Interviewer: Our target is a response regulatory domain-containing protein from Candidatus Thermoplasmatota, and the binder is a 71-residue minibinder.

Target sequence: MDKRIMVVDDDPDILIAIRKIFEIEGFEVFTVDSGMDCIKELERGFKGIILMDIMMPFMDGWDTIEEILKRGLNKNVVISIITANGSPDNEKMKGLQSLIFDYIIKPFDIDQLISNVKDMIAM

Starting binder: NSRRERAEARLRYLKGILQFLKKVLIILEEKIKDFHGDGDDDVEKLRKDYQILSPIFEKYEPEFEEILEEL

Predicted starting complex, target first:
């Protein structure tokens, strides 16, 4: 899989920081601040890694993942979820588990984040 | 105690983002230090990245310390 990553998070400070580290690691980095913009990039042909924050206003990360599946946009992406909460909602997870590579709970170590993304590429 | 639990959750978040930002700033600082060429556009990009990220770190650090003192 190409070194291409999309980070979906409504916090601009998170987007700036993650963009810089993955650019240093040689990635082509896309950052979007909403689930709707994530969908737009997928419809434009984005292929690669998605790091999806769950806690977003209006359209949360679960809503976004459900929409990705509904539109058939899940075939060329590997998705991991980033969350500050400990346990994800088990009922939503039952319908979406095959789409989700891993759950990454904040706070996360930068080396651990890079390692997780490298594992997603090797898929 | 839900108020304490929320404060502890915020501390965990702030600790993570501060560690993350600190690591990035250290990496940038080392790359700038290792590069001694004058007028190189690559080193100036690294300095600009540092200038963008440093204030973000300084924004979060006082909040972390303030909440930590309240607990």

What does the site look like?

Designer: The target offers a hydrophobic patch, including I14, I16, A17, I18, I21, I24, F108 and I110, bordered by charged D11, D13, K20 and E23. Two binder helices lie against it. Every structure and binding effect here, however plausible, is computed rather than measured.

Interviewer: Each step mutates the binder and is compared with the reference, the best design so far. What does F20→L + L21→Q + K31→E do?

Designer: On helix 1, F20 nestles against target A17, I18, F108, I110 and L113, while L21 grazes target A17 and K31 grazes I24. The step is computed to be strongly unfavorable. No reliable pose emerges, so contacts cannot explain why.

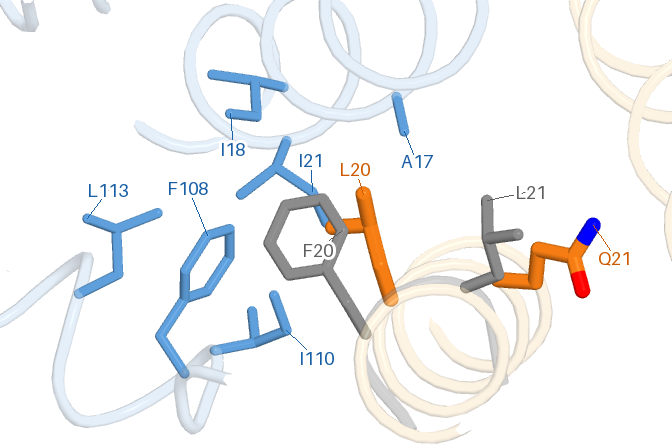
F20→L + L21→Q near target A17, I18 and F108, with old side chains gray, new ones orange and target residues blue. Dashes in these pictures mark polar contacts in a single prediction; some don't hold up in repeat predictions, and the text doesn't count them.

Interviewer: And L28→V + D49→S + Y60→F?

Designer: L28 rests on target I24. On helix 2, D49 forms a salt bridge with target K20, and Y60 hydrogen-bonds to target D13. The modelled interface deteriorates sharply, leaving no dependable pose. Losing the aspartate's charge and the tyrosine's hydroxyl may remove two polar anchors.

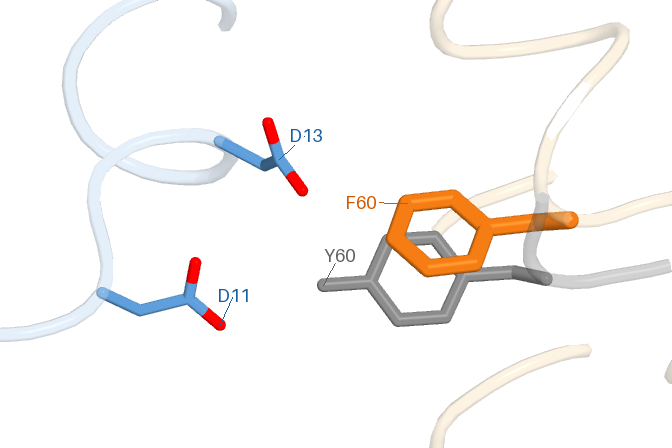
Y60→F beside target D11 and D13.

Interviewer: What about R12→K + I27→L + Y60→Q?

Designer: R12 lies against target P107, I27 brushes target I21 and I24, and Y60 meets D13. This is computed to be highly unfavorable, with uncertain placement. Glutamine can donate a hydrogen bond, but perhaps lacks tyrosine's reach and rigidity.

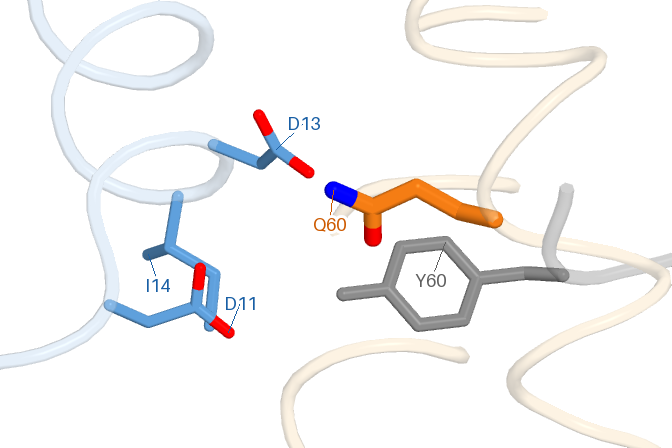
Y60→Q with target D11, D13 and I14.

Interviewer: How does F20→Y + L28→I + D49→S fare?

Designer: F20 occupies the hydrophobic patch, L28 touches target I24, and D49 pairs with target K20. The modelled interface deteriorates, and the pose is unresolved. A hydroxyl among nonpolar side chains could be costly, as could removing the salt bridge.

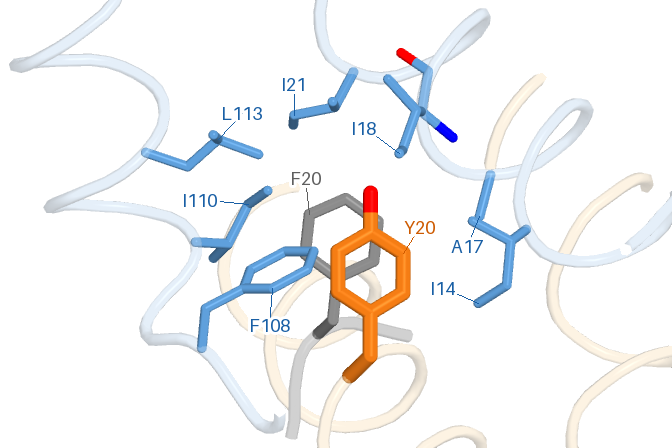
F20→Y among target A17, I18, F108 and I110.

Interviewer: What happens with D49→W + I52→K + I56→K?

Designer: Alongside D49's bridge to target K20, I52 skims target I16, and I56 covers target D13 and I16. The combination is computed to be very unfavorable and yields no trustworthy pose. Removing an acid and adding two lysines may repel K20 while depriving I16 of nonpolar partners.

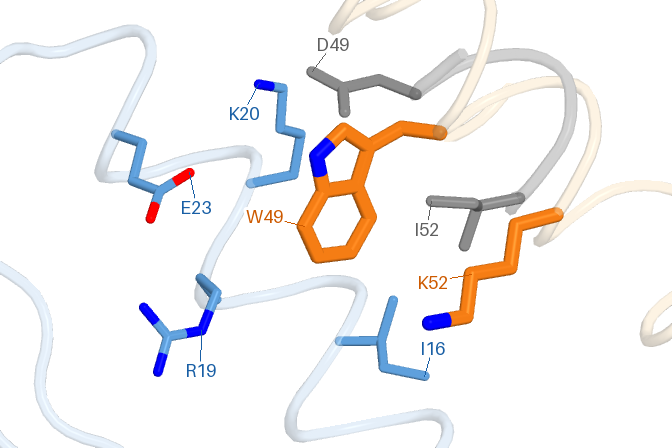
D49→W + I52→K near target I16, K20 and E23.

Interviewer: And K31→F + K59→G + Y60→H?

Designer: K31 just reaches target I24, while K59 and Y60 share target D13, through a salt bridge and a hydrogen bond. The modelled interface deteriorates greatly, with no settled arrangement. Glycine cannot keep the bridge and may also loosen the helix.

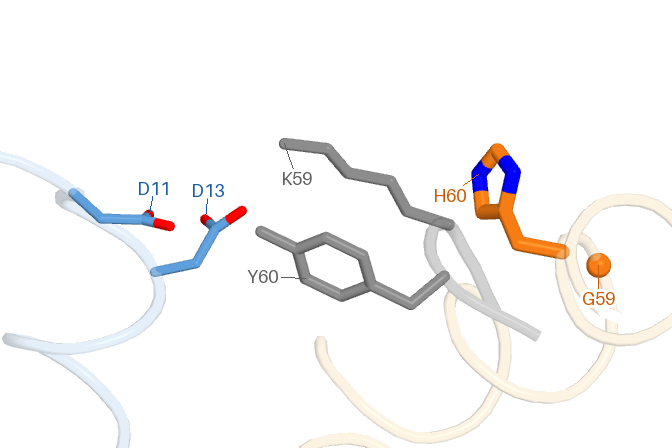
Y60→H + K59→G, overlaid on the reference pose, beside target D11 and D13.

Interviewer: What comes of Y13→L + K59→Q + Y60→W?

Designer: Binder Y13 hydrogen-bonds to target D11, and the other two hold target D13. The result is computed to be severely unfavorable. The pose is doubtful, plausibly because both target acids lose their usual partners at once.

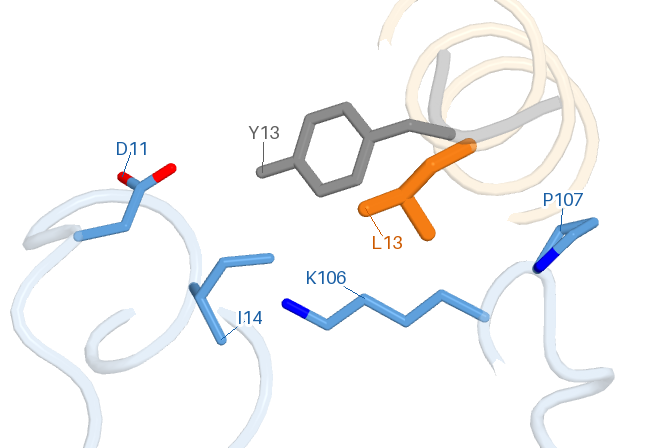
Y13→L, placed on the reference pose, near target D11, I14 and P107.

Interviewer: How about I17→L + L21→Y + Y60→A?

Designer: I17 sits against target I14, L21 lightly touches target A17, and Y60 bonds to D13. Here the modelled interface deteriorates, and no clear pose results. Alanine offers neither ring nor hydroxyl, which may contribute, though the helix 1 mutations could matter too.

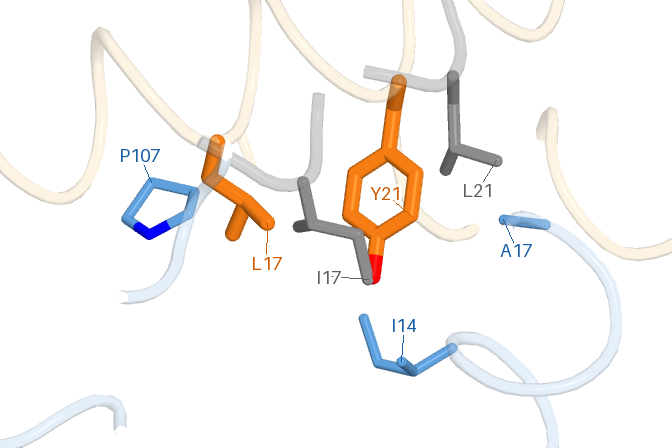
L21→Y + I17→L with target I14, A17 and P107.

Interviewer: And R12→K + L21→N + V24→I?

Designer: Their target partners are P107, A17 (marginally) and I21, respectively. The step is computed to be unfavorable, without a credible pose. Asparagine is a poor helix former, but the cause remains open.

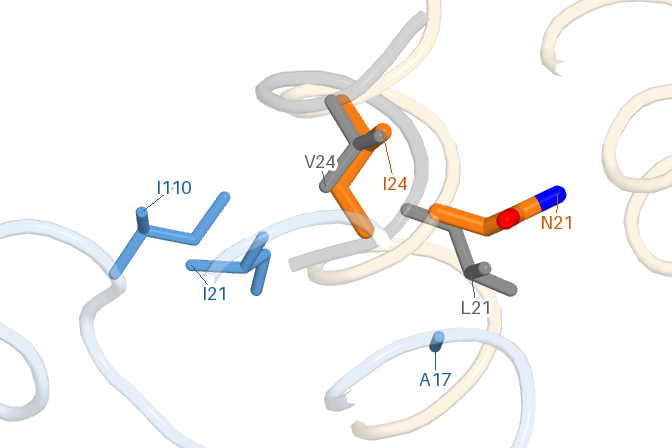
V24→I + L21→N near target A17, I21 and I110.

Interviewer: What does I52→L + L53→D + Y60→A give?

Designer: I52 grazes target I16, L53 lies across target I16, A17 and K20, and Y60 holds D13. The modelled interface deteriorates markedly, and the binder's position is unclear. Burying aspartate against nonpolar residues probably costs too much, since it must shed water.

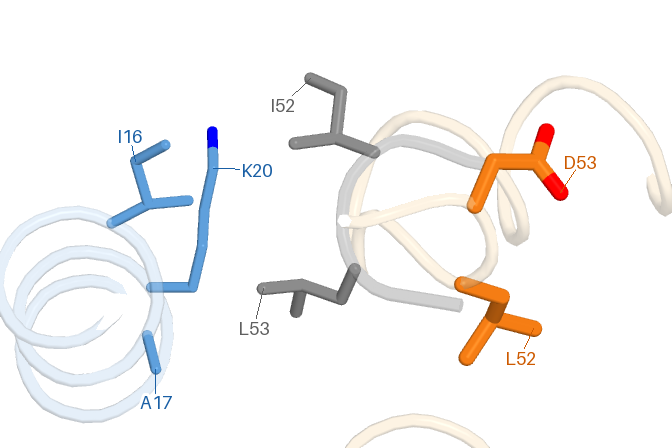
L53→D + I52→L, superimposed on the reference pose, by target I16, A17 and K20.

Interviewer: What about K23→Q + D40→G + E44→A?

Designer: K23 leans on target I110 and forms a salt bridge with target D111. Neither D40, in the loop, nor E44, on helix 2, has a lasting target contact. The modelled interface improves greatly, and this becomes the reference, with all three mutations carried forward.

Q23 still touches I110 and now hydrogen-bonds to the target backbone at F108 and I110. Binder Q19 gains contact with target P107, and binder L46 with target I24. An amide both donates and accepts hydrogen bonds, so it may position the helix more precisely than an exposed salt bridge. Removing two acids could also help against an acidic target, so the credit cannot be assigned.

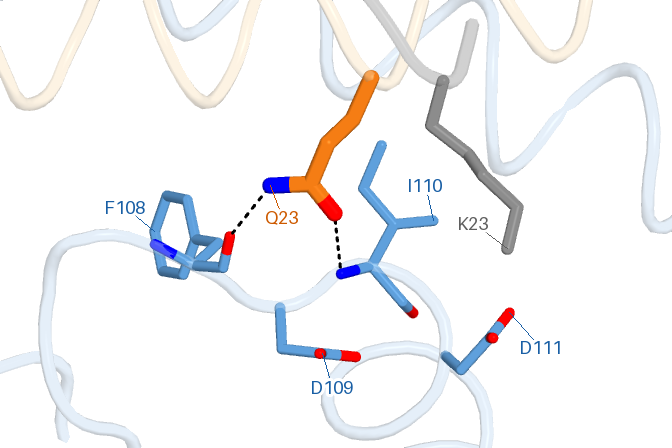
K23→Q beside target F108, D109, I110 and D111.

Interviewer: From that reference, how does L28→I + L53→H + K59→R do?

Designer: L28 now only brushes target I24, L53 covers target I16, A17 and K20, and K59 pairs with D13. This is computed to be strongly unfavorable, with no reliable pose. Histidine may be too polar for the surface that leucine covers.

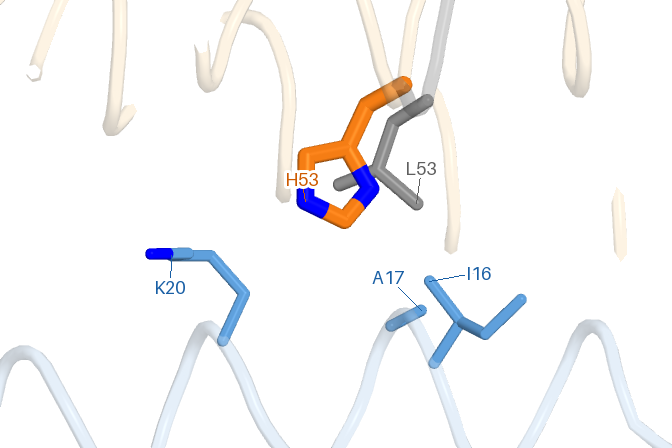
L53→H against target I16, A17 and K20.

Interviewer: And G16→L + D49→E + L53→K?

Designer: Binder G16 scarcely reaches target P107. D49 bridges to target K20, close to the like-charged E23, and L53 spans target I16, A17 and K20. The modelled interface deteriorates steeply, leaving placement uncertain. The new lysine might repel K20, and leucine might not fit glycine's space.

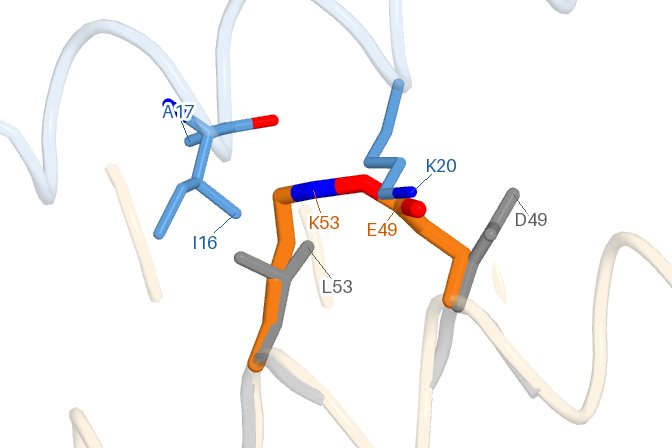
L53→K + D49→E, overlaid on the reference pose, with target I16, A17 and K20.

Interviewer: What follows from F20→Q + I27→V + I56→V?

Designer: F20 contacts target A17, I18, F108 and I110, I27 contacts target I21 and I110, and I56 contacts D13 and I16. The set is computed to be highly unfavorable, and no firm pose appears. A polar amide and two shorter side chains likely leave the patch poorly covered.

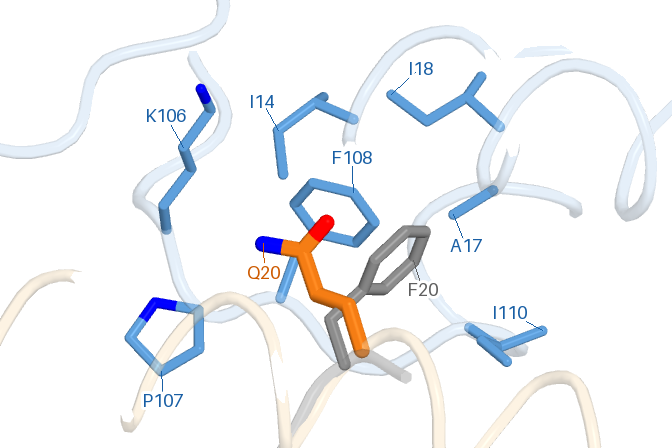
F20→Q among target I14, A17, I18, F108 and I110.

Interviewer: How about D49→N + I52→V + Y60→M?

Designer: D49 pairs with target K20, I52 skims target I16 and K20, and Y60 bonds to D13. The modelled interface deteriorates substantially, without a dependable pose. As in the second step, giving up both a charge and a hydroxyl is a plausible cause.

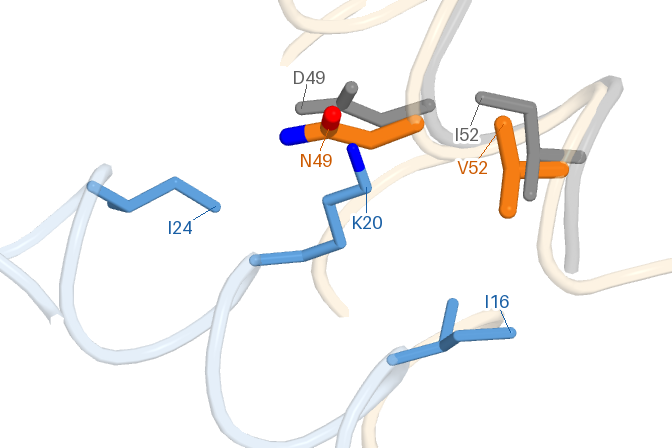
D49→N + I52→V, set on the reference pose, near target I16, K20 and I24.

Interviewer: And I17→R + F20→L + I27→V?

Designer: I17 touches target I14, F20 fills the central patch, and I27 meets target I21 and I110. The step is computed to be very unfavorable.

R17 keeps I14 and adds a salt bridge to target D11, while L20 retains phenylalanine's partners and adds I14. However, V27 loses target I110, binder V24 loses target I21, and binder K45 loses its bridge to target E23. Those losses may outweigh the new charge pair.

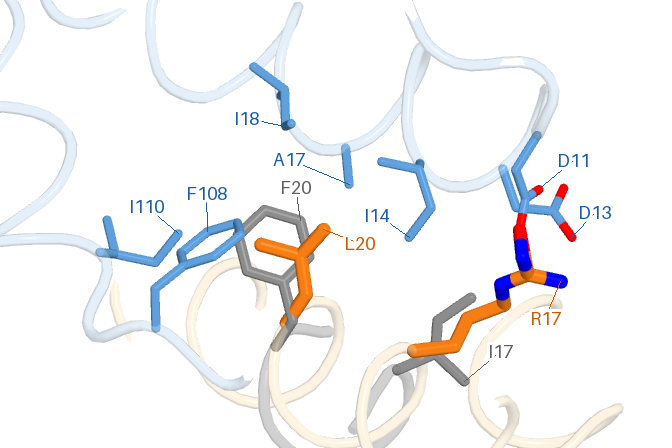
F20→L + I17→R with target D11, I14, A17 and I18.

Interviewer: What does F20→L + V24→F + Y60→I do?

Designer: F20 sits in the patch, V24 beside it touches target I21 and I110, and Y60 holds target D13. The modelled interface deteriorates heavily, and the pose is unresolved. A ring at binder position 24 may be too bulky, and isoleucine cannot replace tyrosine's hydrogen bond.

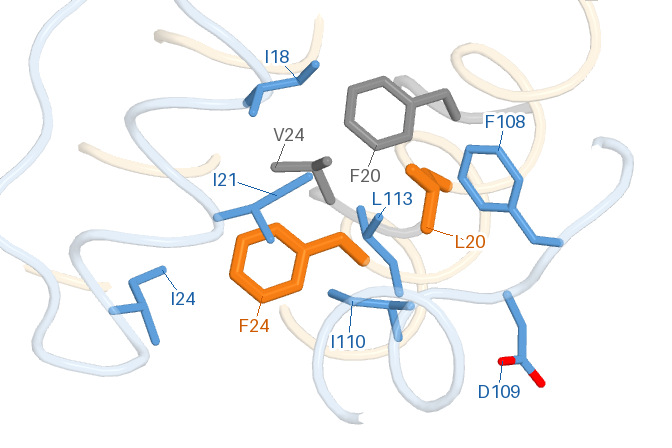
F20→L + V24→F near target I18, I21, F108 and I110.

Interviewer: What about L11→A + K45→Q + L53→H?

Designer: L11 has no persistent target contact. K45 pairs with target E23 but lies near the like-charged K20, and L53 covers target I16, A17 and K20. The outcome is computed to be strongly unfavorable.

H53 keeps leucine's partners, but Q45 makes no stable contact. Binder L28 gains target K20, while binder V24, I27 and L46 lose target I110, I21 and I24, respectively. Histidine or the missing bridge may shift how the helices sit.

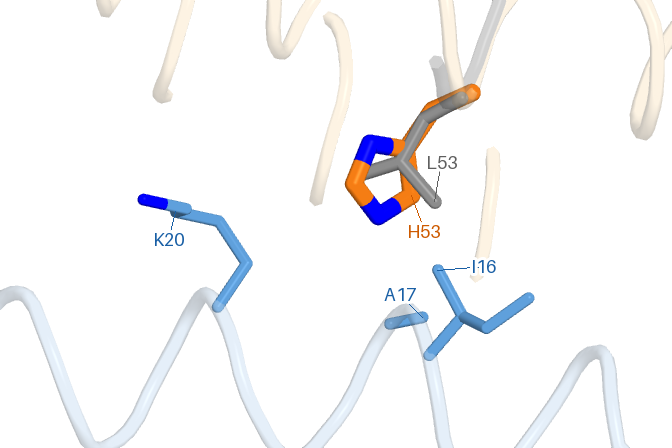
L53→H beside target I16, A17 and K20.

Interviewer: And F20→L + V24→T + L53→V?

Designer: F20 touches target A17, I18, F108 and I110, V24 touches target I21 and I110, and L53 touches target I16, A17 and K20. This is computed to be favorable, and all three enter the reference.

L20 keeps those partners and adds target I14, T24 holds only I21, and V53 merely grazes I16 and K20. Binder Q19 takes over from Q23 in bonding to the target's F108 backbone, and binder K31 settles on target I24. Three smaller side chains may let the helices reseat together. Since F20→L also appears in three unfavorable steps, its effect may depend on its companions.

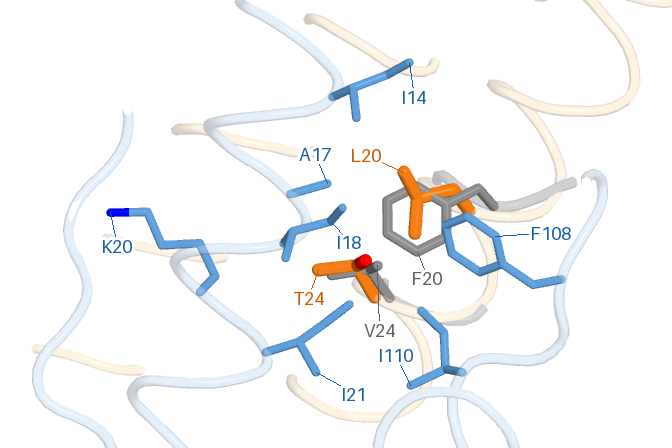
F20→L + V24→T among target I14, A17, I18, I21 and I110.

Interviewer: Which design is best overall?

Designer: That one, carrying F20→L + K23→Q + V24→T + D40→G + E44→A + L53→V. Its modelled interface improves greatly over the start and is predicted with confidence.

Final binder: NSRRERAEARLRYLKGILQLLKQTLIILEEKIKDFHGDGGDDVAKLRKDYQIVSPIFEKYEPEFEEILEEL

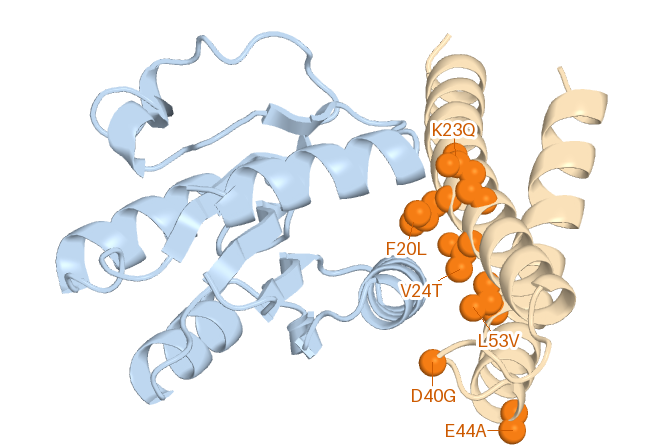
The whole final complex, with the target pale blue, the binder pale orange and side chains that differ from the start as orange spheres.

Interviewer: So what does this target want from a binder?

Designer: The mutations come in groups, so preferences at single positions are inferences. The predictions favor nonpolar side chains at binder positions 17, 20, 27, 28 and 56, covering the target's isoleucine-rich patch. Position 20 is central and takes phenylalanine, or leucine alongside T24 and V53. Position 24 suits small valine or threonine, and 53 suits leucine or valine.

Around the rim, they favor matched polar partners: binder Q19 and Q23 for the target backbone at F108 and I110, Y13 for target D11, K59 and Y60 for target D13, D49 for target K20, and K45 for target E23.

They disfavor combinations that put polar groups at binder positions 20 or 53, enlarge 24, shorten 27, or replace D49, K59 or Y60.